The target was a putative acyl carrier protein from Bacillota, possibly just one domain of it. The site was a mostly helical surface with a mix of hydrophobic, polar and charged side chains.

Target sequence: MENKEKVREIVEEIVEMEDFADDAKFIELFEFDSMLILELVSQLERTFNIVIPEEEYPNLQSLNDIYRVIDQQLSA

Starting minibinder, 82 residues: SNGKVARVEGYFFDEDGNEIKVVVKLIYDKEEDEIFYLADVFKVENGVDEFLGDVEDVPEDLKEIALDIVEDAIEEFKEELQ

The binder faced the site with its β-strands, covering target residues between Ser34 and Arg46, along with Val51, Glu54 and Tyr57. All structures and binding outcomes here were computed, and none was measured. Each mutant was built on and compared with the parent sequence, meaning the best design up to that point.

## Mutant 1: A6L+F51M

So here was the deal with A6L+F51M: it was predicted to bind worse. Binder position 6 still only grazed target Glu54, and Met51 lay against target Arg46 as Phe51 had. Elsewhere, binder Arg7 gained a backbone hydrogen bond to Glu54, but Ile27 lost target Ile37 and Asp40 lost its salt bridge to Arg46. Neither mutation could be blamed alone.

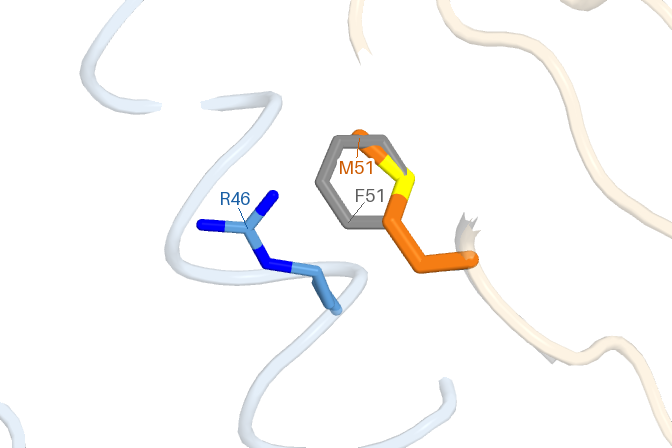
F51M beside target Arg46, with the old side chain gray, the new one orange and the target's residues blue. Dashes in these pictures mark polar contacts in a single prediction; the text follows the consensus of the predictions, so the two can differ.

## Mutant 2: K25V

Once K25V was made, the modelled interaction was badly undermined. On strand 2, binder Lys25 had rested on target Val41 and paired with Glu45. Valine contacted target Leu38 and Tyr57 instead, and the bridge from binder Asp40 to target Arg46 also disappeared. The new hydrophobic contacts apparently could not cover those losses.

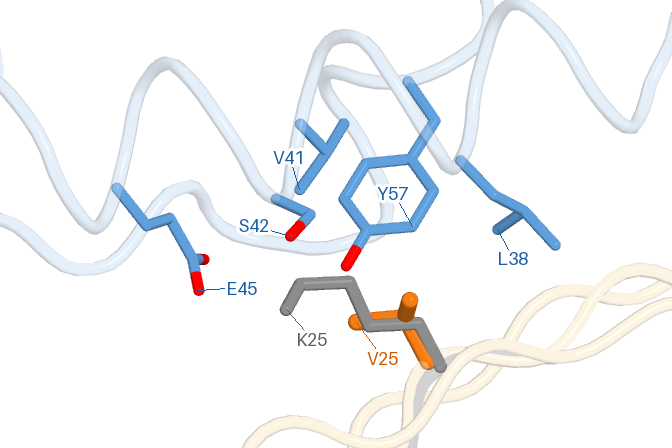
K25V with target Leu38, Val41, Glu45 and Tyr57.

## Mutant 3: F36Y+F51L

F36Y+F51L gave a large loss in predicted affinity. On strand 3, binder Tyr36 kept target Ser34 but let go of Met35. Leu51 still met target Arg46, although binder Phe42 no longer did. Thinner packing in both places may have contributed.

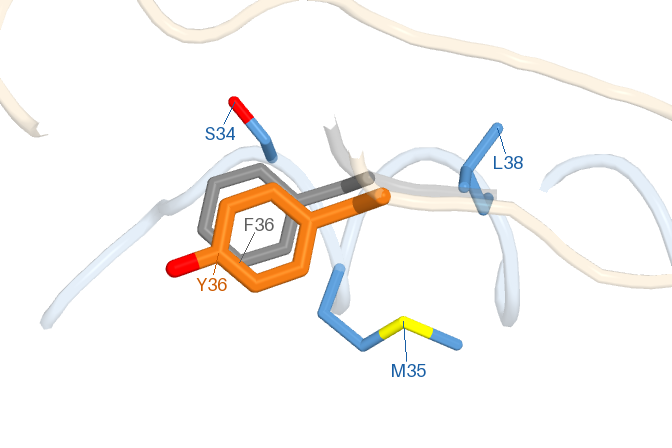
F36Y near target Ser34, Met35 and Leu38.

## Mutant 4: I27T

Predicted binding under I27T was severely impaired. Binder Ile27, on strand 2, had nestled among target Ser34, Ile37, Leu38 and Tyr57. Threonine lost Ile37 and Tyr57, and binder Phe36 came off target Met35. This largely hydrophobic patch probably needed a bigger, less polar side chain.

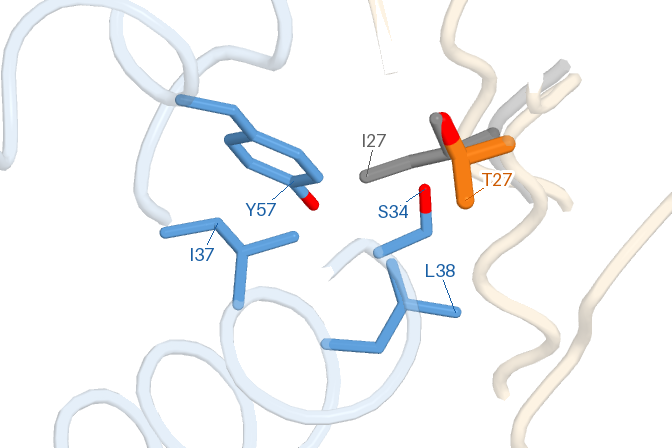
I27T among target Ser34, Ile37, Leu38 and Tyr57.

## Mutant 5: V5R+L38R

With V5R+L38R, the computed interaction was essentially unaffected. On strand 1, Arg5 kept target Glu54 and Tyr57, reached Pro58 and hydrogen-bonded to the Glu54 backbone. On strand 3, Arg38 gave up target Met35 and Glu39, hydrogen-bonded to Ser42 and sat near the similarly charged Arg46. Gains and costs may have cancelled, and the parent sequence stayed.

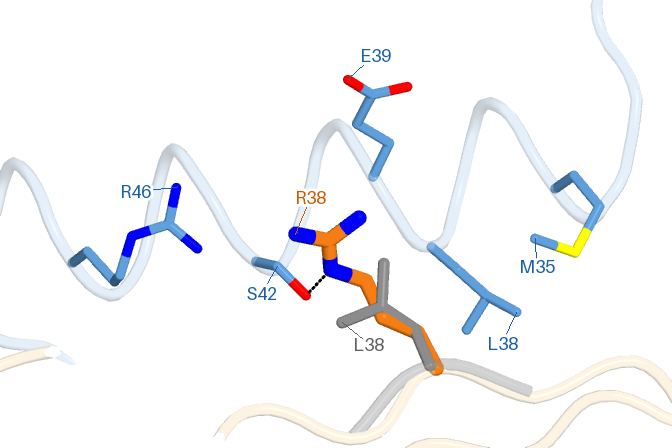
L38R with target Met35, Glu39, Ser42 and Arg46.

## Mutant 6: L38F

What L38F did to predicted binding was weaken it sharply. The ring touched the same target residues as leucine had: Met35, Leu38, Glu39 and Ser42. However, Ser42 now hydrogen-bonded to binder Lys25 in place of Asp40. The rigid bulk may have disturbed this polar arrangement.

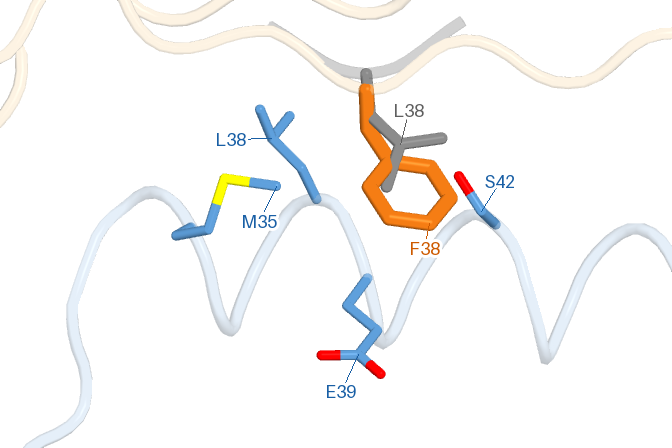
L38F against target Met35, Leu38, Glu39 and Ser42.

## Mutant 7: Y37F

The deal with Y37F was that it was expected to bind about the same. With or without its hydroxyl, this strand 3 residue only brushed target Met35 and Leu38, so there seemed little to lose. The mutation was not kept.

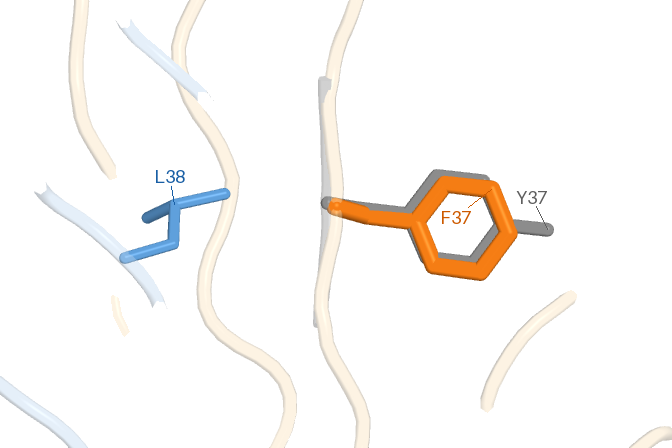
Y37F near target Leu38.

## Mutant 8: R7L+F36L

Once R7L+F36L was in place, the predicted interaction was greatly weakened. On strand 1, Arg7 had formed a salt bridge with target Glu45 and leaned on Val51, whereas leucine merely skimmed Glu54 and Tyr57. Leu36 held target Met35 but lost Ser34. Binder Asp29 also lost its hydrogen bond to Ser34, and Ile27 its contact with target Ile37, leaving several possible causes.

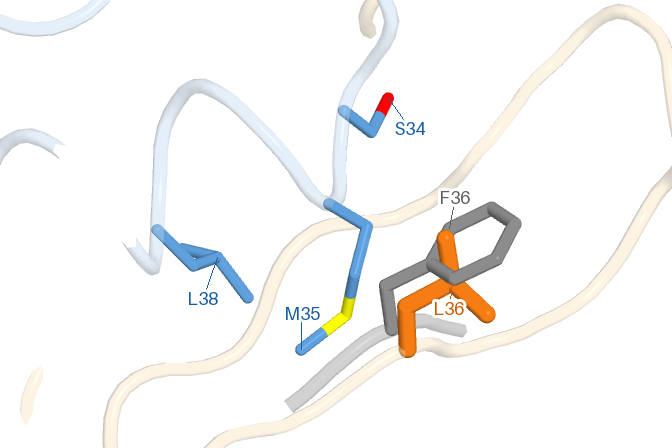
F36L beside target Ser34, Met35 and Leu38.

## Mutant 9: D40F

D40F led to a steep drop in predicted affinity. Binder Asp40, on strand 3, had hydrogen-bonded to target Ser42 and paired with Arg46, roles a phenyl ring cannot fill. The mutant could not be placed reliably on the target, so its new contacts were unknown.

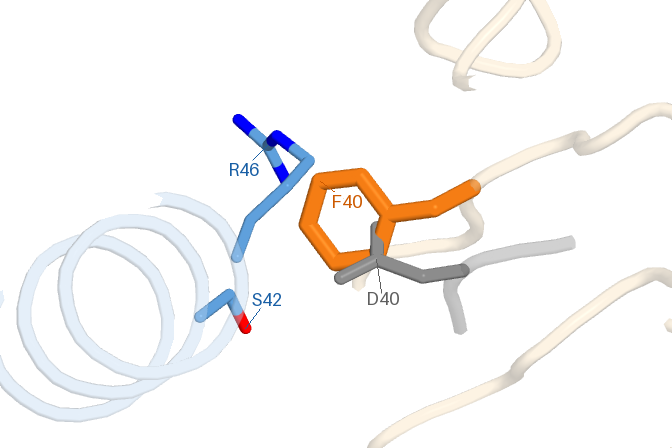
D40F with target Ser42 and Arg46.

## Mutant 10: L38K

Modelled binding under L38K was preserved. Lysine lost target Met35 but still lay along Leu38, Glu39 and Ser42, adding a salt bridge to Glu39. Its flexible chain seemed to trade some packing for a charge pair, and the parent sequence was retained.

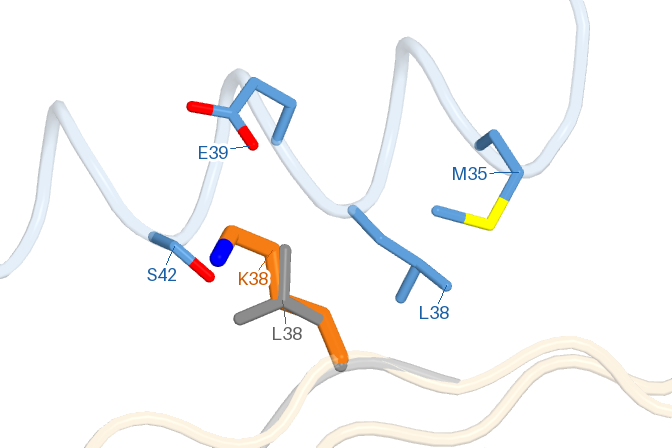
L38K alongside target Met35, Leu38, Glu39 and Ser42.

## Mutant 11: R7Y+I27A

With R7Y+I27A, the computed interaction suffered heavily. Tyr7 made a backbone hydrogen bond to target Glu54 but lost Glu45 and Val51. Ala27 reached only target Leu38, and the binder's own Leu38 slipped off target Ser42. Both the missing charge pair and the reduced packing plausibly mattered.

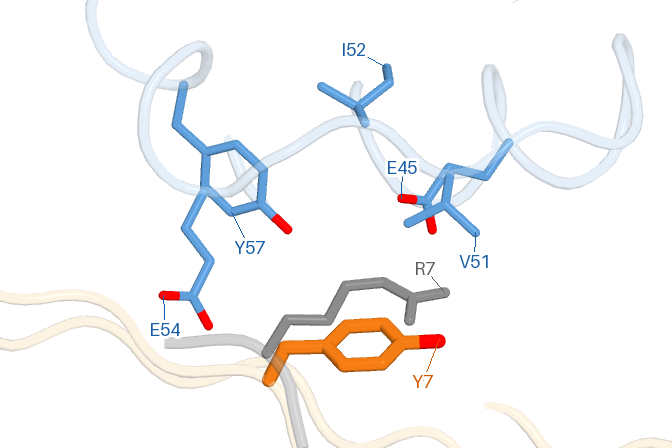
R7Y with target Glu45, Val51 and Glu54.

## Mutant 12: V5A+Y37W

What V5A+Y37W did to predicted binding was strengthen it, and this became the parent sequence. Ala5 sat against target Glu54 and Tyr57 as valine had, while Trp37, like tyrosine, hardly reached target Met35 and Leu38. The contacts did not explain the gain, and neither mutation was tested alone.

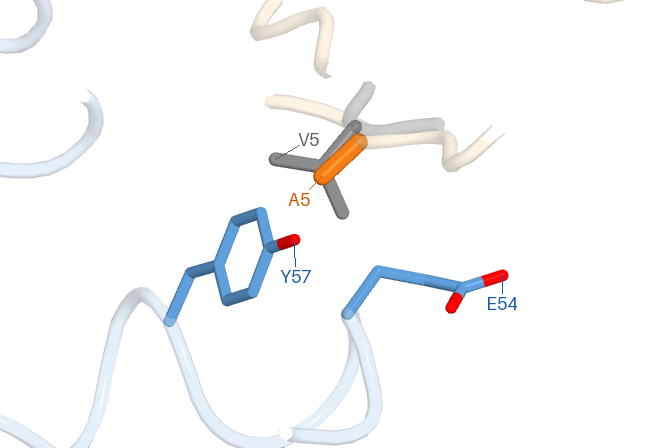
V5A beside target Glu54 and Tyr57.

## Mutant 13: F36H+F42S

As for F36H+F42S, it was predicted to bind worse than the new parent sequence. His36 kept target Ser34 and Met35, but binder Asp29 lost its hydrogen bond to Ser34. Further along strand 3, serine made no lasting contact where Phe42 had covered target Arg46. Either change could have been responsible.

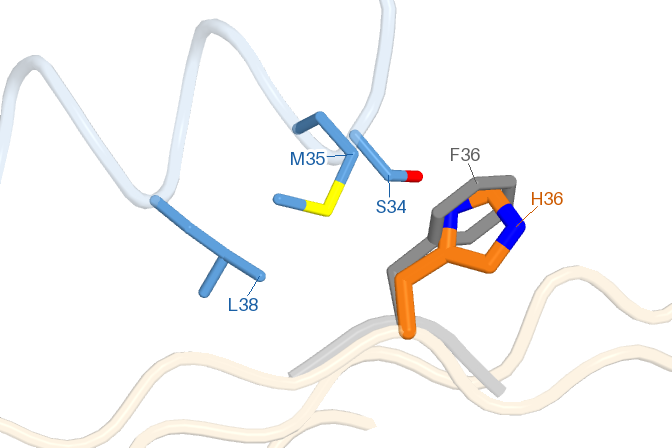
F36H near target Ser34, Met35 and Leu38.

## Mutant 14: A5L

Once A5L was made, the modelled interaction was undermined. Leucine kept target Glu54 but exchanged Tyr57 for Pro58. Losing Tyr57 seemed a likelier cause than size alone, since valine, alanine and even arginine had all held that contact.

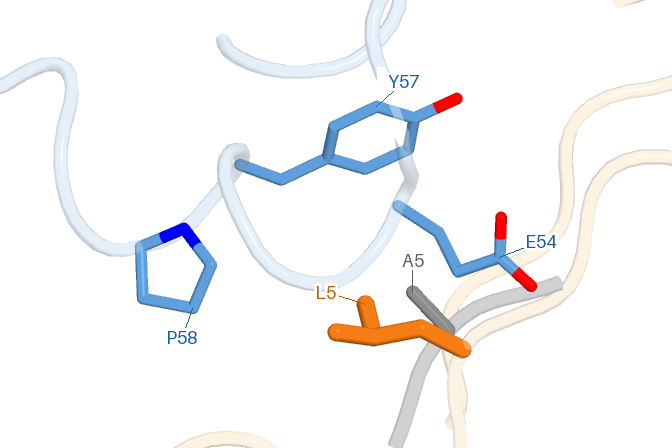
A5L with target Glu54, Tyr57 and Pro58.

## Mutant 15: K25Y

K25Y brought a gain in predicted affinity and joined the parent sequence. Tyrosine replaced the salt bridge to target Glu45 with a hydrogen bond and spread across Val41, Ser42 and Glu45. Binder Arg7 also settled against Glu45. Unlike valine, the ring kept lysine's partners while broadening the packing, which probably explained the benefit.

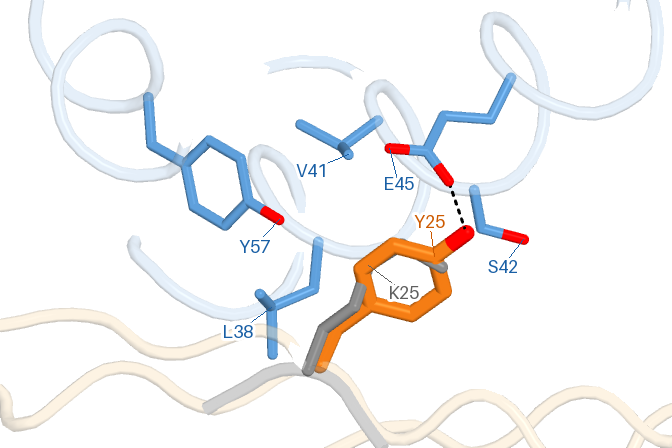
K25Y against target Val41, Ser42 and Glu45.

## Mutant 16: R7Y

Predicted binding under R7Y was strongly impaired. Tyrosine still touched target Val51 but lost both the salt bridge and the packing with Glu45. Made on its own this time, the mutation suggested that arginine's charge and reach were important here.

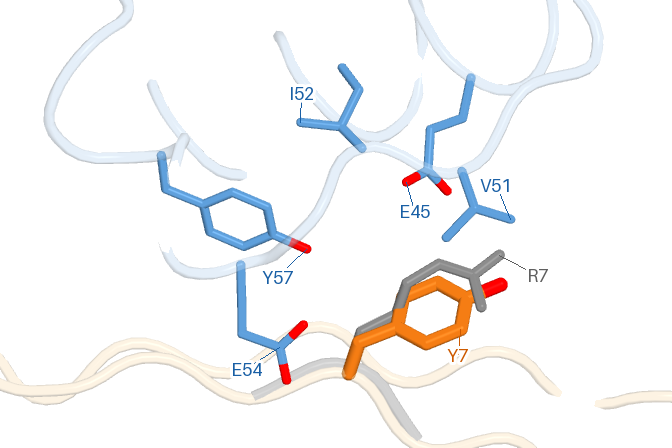
R7Y among target Glu45, Val51, Ile52, Glu54 and Tyr57.

## The final design and its lessons

The best design carried V5A+K25Y+Y37W. It was predicted to bind far better than the start, with a confidently modelled interface.

Final sequence: SNGKAARVEGYFFDEDGNEIKVVVYLIYDKEEDEIFWLADVFKVENGVDEFLGDVEDVPEDLKEIALDIVEDAIEEFKEELQ

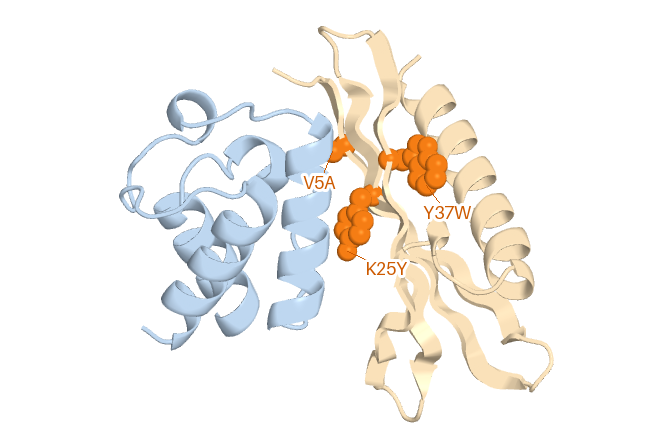
The final complex, with the target pale blue, the binder pale orange and side chains that differ from the start as orange spheres.

The predictions favored hydrophobic packing supported by matched polar groups. Binder Ile27 covered target Ile37, Leu38 and Tyr57. Arg7 and Tyr25 engaged target Glu45, Asp40 met target Ser42 and Arg46, and Asp29 hydrogen-bonded to target Ser34. Phenylalanines at binder positions 36, 42 and 51 looked worth keeping, though they were only replaced in double mutants.

Binder position 5 seemed to need contact with target Tyr57, and alanine there did best, in combination with Trp37. Position 38 accepted leucine or a flexible lysine. The predictions argued against phenylalanine at 38 or 40, leucine at 5, valine at 25, a smaller or polar residue at 27, and giving up the arginine at 7.